Substitutions in a minibinder against a DUF952 protein

The target is a DUF952 domain-containing protein from a Saprospirales bacterium.

Target sequence: MNIIYHIVAVSSWEEQVELPNYIHASLDQEGFIHTSRAAQIAGVLDRYYSGINDLLKLTIDTDLLDATSTLKEELAESIGEIFPHVYGPINKSAIVSIEKIR

Starting binder sequence: MIDYSRMSYEDRAKVFRIDMQPYSIEIKDLEKLLANPDTSPERRAAAEKTLAKAKATIAHLLEQPGPDPEDVARLAQ

In silico complex, binder last:
């Protein structure tokens, strides 16, 4: 089992709740959706989401991603860490948990 | 492509802040890395490419309907 996480605005999730796939603006602009390992979440929240509320954490089982997406582990140059990147949409069946984190 | 036009004004402003702030932070971090003379040529080239993409993403988001004007002014700096 390979678990990764994605942080998303409540309102952005709600606009997509009825759709079979989840997308993020980064998919069109960068080609992939940003995700994190468990150990990386606290740092992501502190670095990128300081002062922001109404966030959901999506728990994604990468074994359940369908063939429209490819998972790559890539270096984030700005911080020197390797992060999981999902090249493609995330099928809703791969999202196994949703948690409001603040 | 997310269709921001379906959201209320308040929801769009918040979503844009949430979507843009990570890029704003990344841009500042990459500019710091590029200002460091010890950054390797390979890392510098990768950082320049990533910086260009982050700036393009911000510009794209700023062209969409809905960002809070106060956040737009802050992020345009």
């Amino acid at each position: 089992m390979n678990i990764i996480y994605h942080i998303v605005a409540v309102s952005s999730w709600e606009e997509q709740v009825e759709l079979p796939n989840y997308i993020h603006a980064s998919l069109d602009q960068e080609g992939f959706i940003h995700t994190s390992r468990a150990a990386q979440i606290a740092g992501v929240l502190d670095r990128y989401y300081s002062g922001i509320n109404d966030l959901l954490k999506l728990t994604i089982d990468t074994d359940l991603l369908d063939a429209t997406s490819t998972l790559k582990e890539e270096l984030a140059e700005s911080i020197g860490e390797i992060f999981p990147h999902v090249y493609g949409p995330i099928n809703k069946s791969a999202i196994v948990s949703i948690e409001k984190i603040r | 492509m997310i269709d921001y036009s379906r959201m209320s004004y308040e929801d769009r402003a918040k979503v844009f802040r949430i979507d843009m702030q990570p890029y704003s932070i990344e841009i500042k971090d990459l500019e710091k890395l590029l200002a460091n003379p010890d950054t390797s040529p390979e890392r510098r080239a990768a950082a320049e490419k990533t910086l260009a993409k982050a700036k393009a993403t911000i510009a794209h988001l700023l062209e969409q309907p809905g960002p809070d004007p106060e956040d737009v002014a802050r992020l345009a700096q």

All structures and binding outcomes here are predictions from a modelled interface, not measurements.

1. Problem: What do I25V and E26R, both in the binder's first helix, do to the starting design? Solution: Computed binding stays about the same, and neither is kept. Valine, like isoleucine, rests against target Y48. Arginine replaces a negative charge near target E30 and reaches target H34, Y48 and S78. That looks favorable, but the smaller valine may offset it.

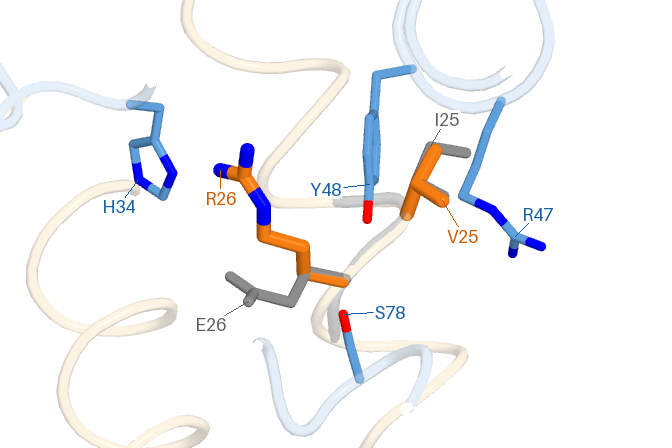
E26R and I25V beside target H34, R47, Y48 and S78, with old side chains gray, new ones orange and target residues blue. Throughout, dashed lines are the polar contacts of just the one model drawn; the text goes by what most predictions agree on, which may be fewer bonds.

2. Problem: How does the starting design fare with D19E, E26R and P65L? Solution: The modelled interaction gets stronger, making this mutant the best design so far. The longer glutamate keeps a hydrogen bond to target H24 and adds one to S12. Arginine again meets target H34, Y48 and S78, now hydrogen bonding to H34. Position 65, in the second helix, has no lasting contact before or after. No single substitution can be credited.

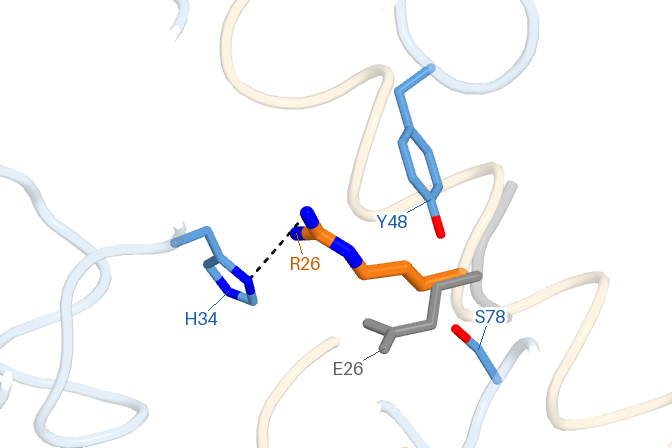
E26R with target H34, Y48 and S78.

3. Problem: What follows from adding R26I and D29N to the best design so far? Solution: The pair is predicted to destabilize the complex severely and is dropped. No reliable binding arrangement emerges, so the new contacts are unknown. Isoleucine lacks arginine's reach, and neutral asparagine cannot reproduce aspartate's salt bridge with target R47; either could contribute.

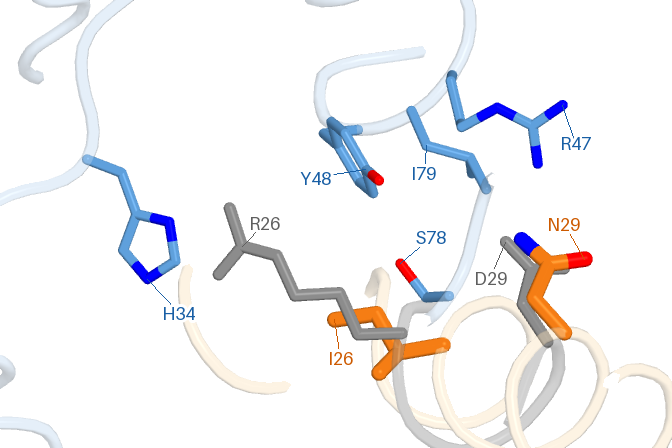
R26I and D29N laid onto the earlier design's pose, near target H34, R47, Y48 and S78.

4. Problem: How do Q21N and P22A affect the complex? Solution: Computed binding goes down, so both are discarded. In the first helix, glutamine hydrogen bonds to the backbone of target Y48 and S50 and touches I52; asparagine retains only the Y48 bond. Proline lies against target Y48 and Y49, alanine against Y48 alone. Both replacements seem too small for this patch.

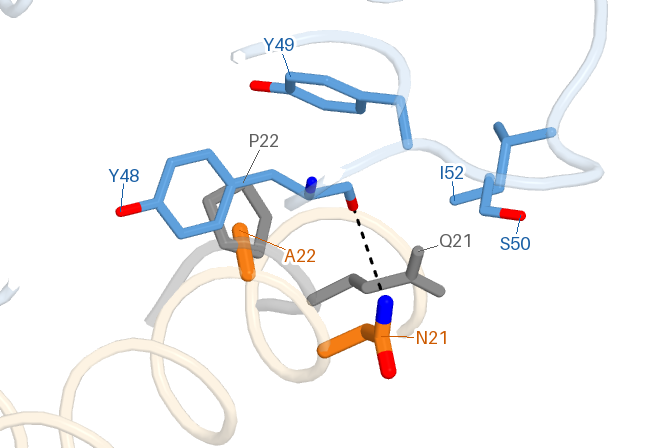
Q21N and P22A with target Y48, Y49, S50 and I52.

5. Problem: What does V15L do in the first helix? Solution: It is predicted to stabilize the complex and joins the best design so far. Valine only grazes target S11 and S12, whereas leucine settles against S12. The extra carbon probably closes a small gap.

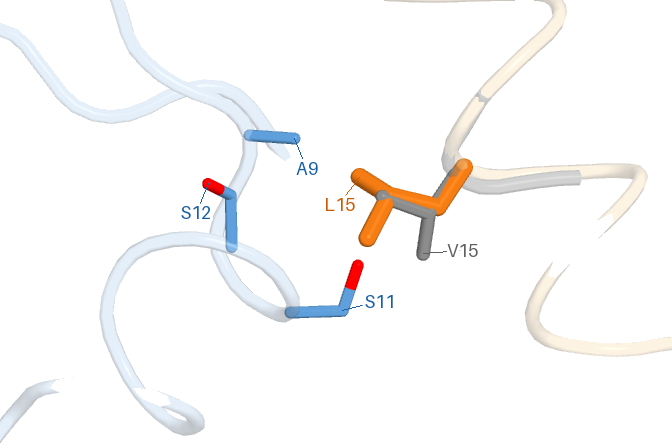
V15L near target A9, S11 and S12.

6. Problem: What happens with M7L, I25D and R26H together? Solution: The modelled interface deteriorates sharply, and the mutant is set aside. It cannot be placed on the target with confidence. Beforehand, the loop methionine touches target E15, isoleucine lies against target R47 and Y48, and arginine spans target H34, Y48 and S78. Burying an aspartate or shortening the arginine could be costly, but the effects are not separated.

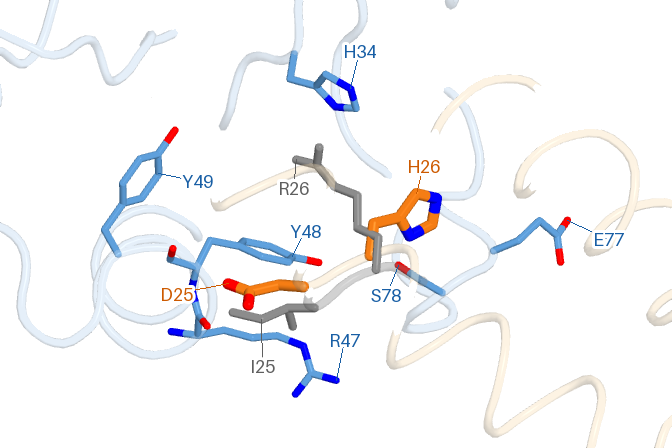
R26H and I25D laid onto the earlier design's pose, near target H34, R47, Y48 and S78.

7. Problem: What comes of Q64L in the second helix and P67V in the following loop? Solution: Computed binding goes up, and both are carried forward. Neither original residue holds a steady contact; leucine merely brushes target A25, and valine makes no lasting contact. Elsewhere, binder A56 gains target Q29, while binder T57 meets target A25 and hydrogen bonds to E30. The benefit may be indirect, through better seating of the helix.

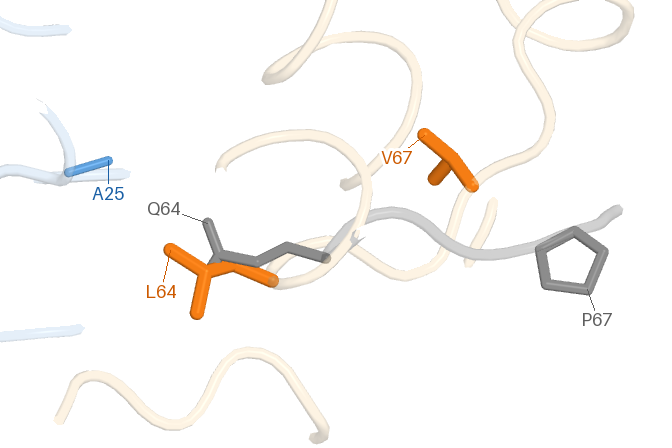
Q64L and P67V with target A25.

8. Problem: Does A56Y, in the second helix, change the prediction? Solution: The modelled interaction is essentially unchanged, so alanine stays. Both side chains lean on target Q29, and the large ring finds no additional partner.

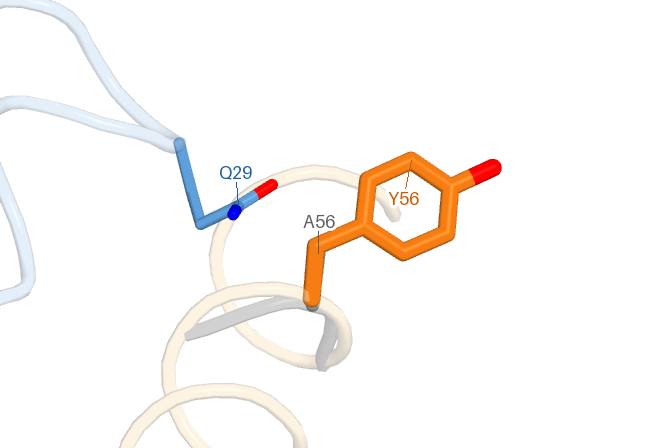
A56Y beside target Q29.

9. Problem: How does the mutant with E19Y and Q21N compare? Solution: The modelled interaction gets weaker, and neither substitution is retained. Tyrosine covers target A9, S12 and H24, trading glutamate's hydrogen bond to H24 for one to S12. Asparagine again misses the backbone of target S50, and binder T57 loses target A25 and E30. Q21N is a recurring suspect, though not isolated.

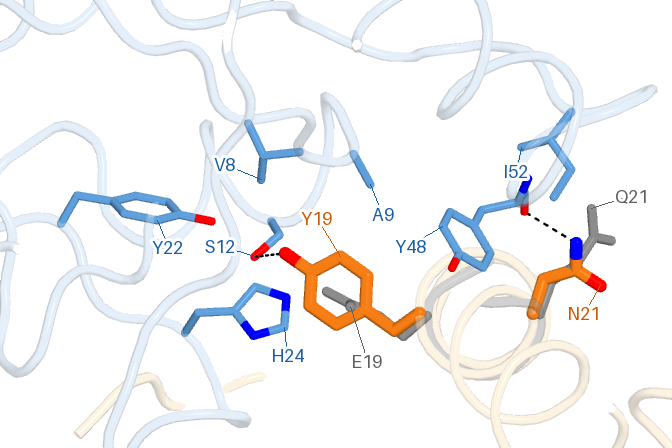
Q21N and E19Y with target A9, S12, H24, Y48 and I52.

10. Problem: What is the effect of M7F with R26Y? Solution: The combination is predicted to be highly damaging and is dropped. Phenylalanine keeps the contact with target E15 and adds S11. Tyrosine holds target H34 and S78 but misses Y48, and among other shifts, binder R43 loses its salt bridge with target E77. A rigid ring may fit position 26 less well than flexible arginine.

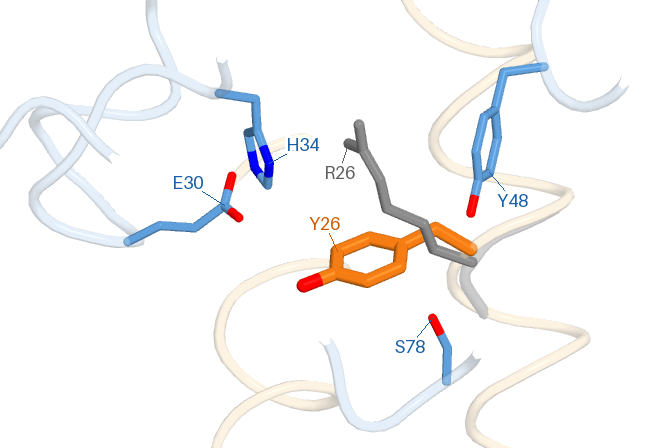
R26Y with target E30, H34, Y48 and S78.

11. Problem: What does I18L do in the first helix? Solution: It is predicted to be tolerated, without a gain, so isoleucine remains. Both isomers sit against target A9 and I52, and leucine also reaches L55. This hydrophobic patch apparently accepts either shape.

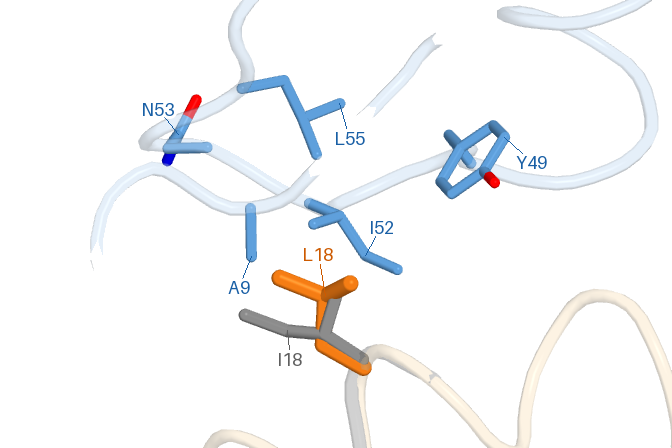
I18L near target A9, I52 and L55.

12. Problem: How does the complex respond to Y23L and R26Q? Solution: The modelled interface deteriorates, and the mutant is not kept. Tyrosine, in the first helix, lies against target E30 and hydrogen bonds to it; leucine has no hydroxyl and holds no steady contact. Glutamine loses target H34 and only skims Y48 and S78. Binder T57 also loses its bond to target E30. Any of these losses could matter.

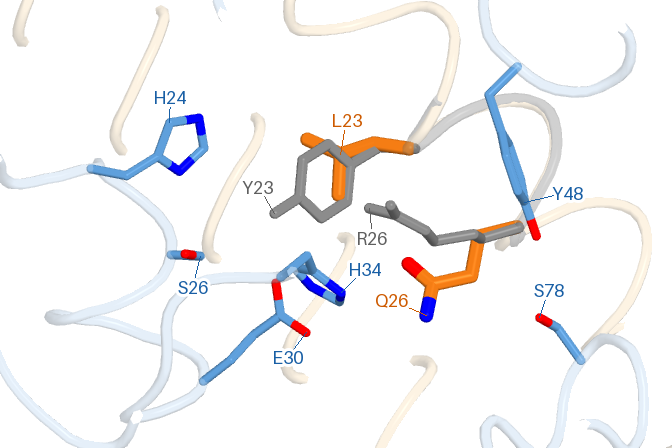
R26Q and Y23L with target E30, H34, Y48 and S78.

13. Problem: What happens when I18L is paired with R43N in the second helix? Solution: Computed binding goes down steeply, and the pair is discarded. No dependable bound structure is obtained. Since I18L alone is tolerated, suspicion falls on R43N or the combination. Asparagine cannot form arginine's salt bridge with target E77, but that does not establish the cause.

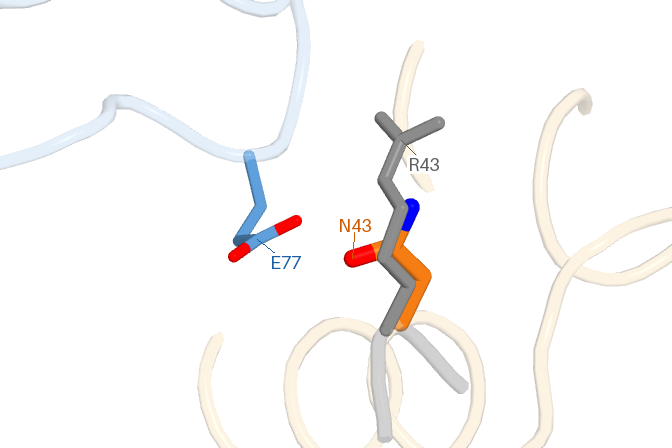
R43N laid onto the earlier design's pose, with target E77.

14. Problem: What does R43Q do alone? Solution: Computed binding holds about level, and arginine stays. Glutamine gives up the salt bridge and has no lasting target contact, while binder T50 gains a hydrogen bond to target E77. The bridge thus seems dispensable, and its loss alone does not explain the previous mutant.

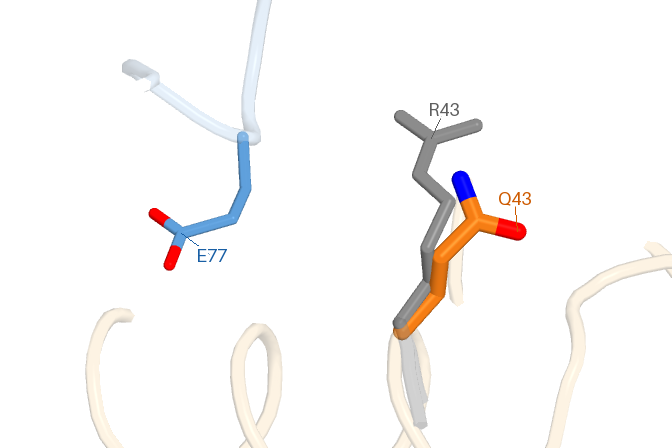
R43Q with target E77.

15. Problem: What results from Y23E with R26S? Solution: The modelled interaction gets much weaker, so neither is adopted. Glutamate replaces tyrosine's hydrogen bond to target E30 with a nearby like charge, which probably repels. Serine loses target H34 and scarcely reaches Y48 and S78, suggesting it is too short.

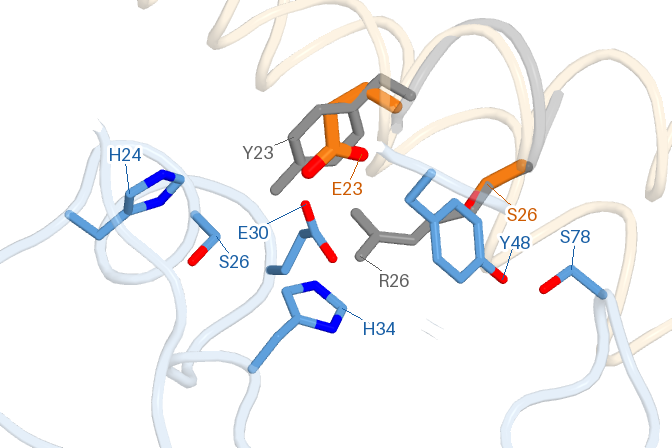
Y23E and R26S near target E30, H34, Y48 and S78.

16. Problem: How does D3G, in the binder's opening loop, fare? Solution: It is predicted to be tolerated, with no real change, and is not carried forward. Aspartate and glycine both make only glancing contact with target E15, so this side chain probably contributes little.

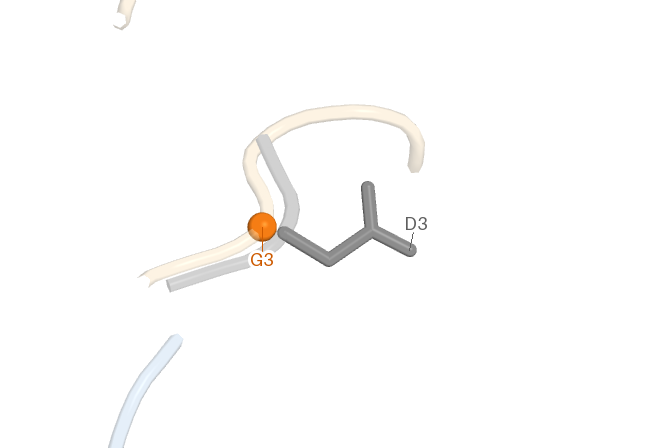
D3G, with no target residue close enough to be drawn.

17. Problem: What do L15V, I18M and L30E do in the first helix? Solution: They are predicted to destabilize the complex greatly and are dropped. Valine loosens the contact with target S12, undoing an earlier gain, while methionine preserves those with target A9 and I52. Leucine at position 30 rests on target E77 and S78, but glutamate only grazes S78, perhaps repelled by E77. Each substitution's share is unknown.

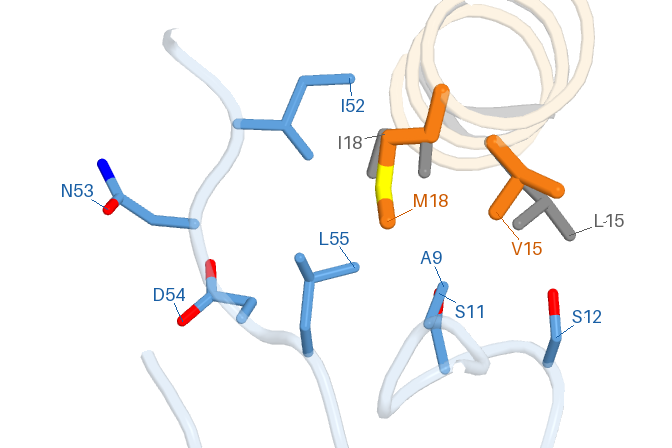
I18M and L15V with target A9, S11, S12 and I52.

The best design overall is mutant 7, which carries V15L, D19E, E26R, Q64L, P65L and P67V. Its interface is confidently modelled, and its predicted binding is far better than that of the starting design.

Final binder sequence: MIDYSRMSYEDRAKLFRIEMQPYSIRIKDLEKLLANPDTSPERRAAAEKTLAKAKATIAHLLELLGVDPEDVARLAQ

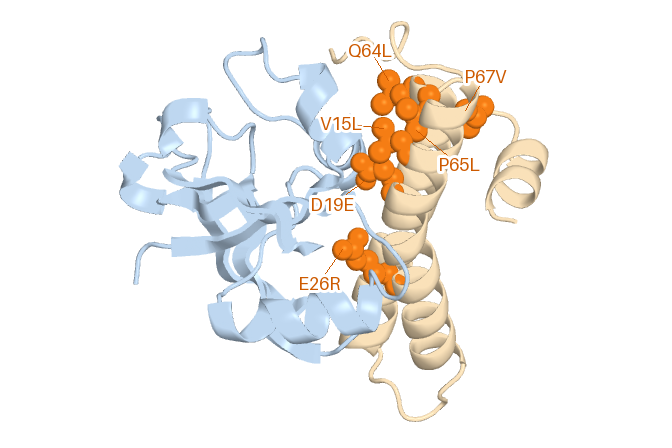
The whole final complex, with the target pale blue, the binder pale orange and side chains that differ from the start as orange spheres.

For this target, the predictions favor a first helix that covers target Y48 and its surroundings. Binder Q21 supplies backbone hydrogen bonds, P22 and I25 supply nonpolar packing, and a long, flexible R26 spans target H34, Y48 and S78. Every mutant replacing that arginine fares worse, although each carries other substitutions too. The favored design also has a hydrogen-bonding tyrosine at 23 for target E30, and acidic residues at 19 and 29 for target H24 and R47, respectively.

Hydrophobic side chains suit the flanks: leucine at binder positions 15 and 30, and isoleucine or leucine at 18. In the second helix, binder T57 and H60 add hydrogen bonds to target E30 and D28. Binder positions 3 and 56 show some freedom, and 43 accepts glutamine.

The predictions disfavor mutants that shorten binder positions 21, 22 or 26, put a ring at 26, pair R43N with I18L, or place acidic residues at 23, 25 or 30. These cautions all rest on combined substitutions, so they are less certain than the isolated predicted benefit of leucine over valine at 15.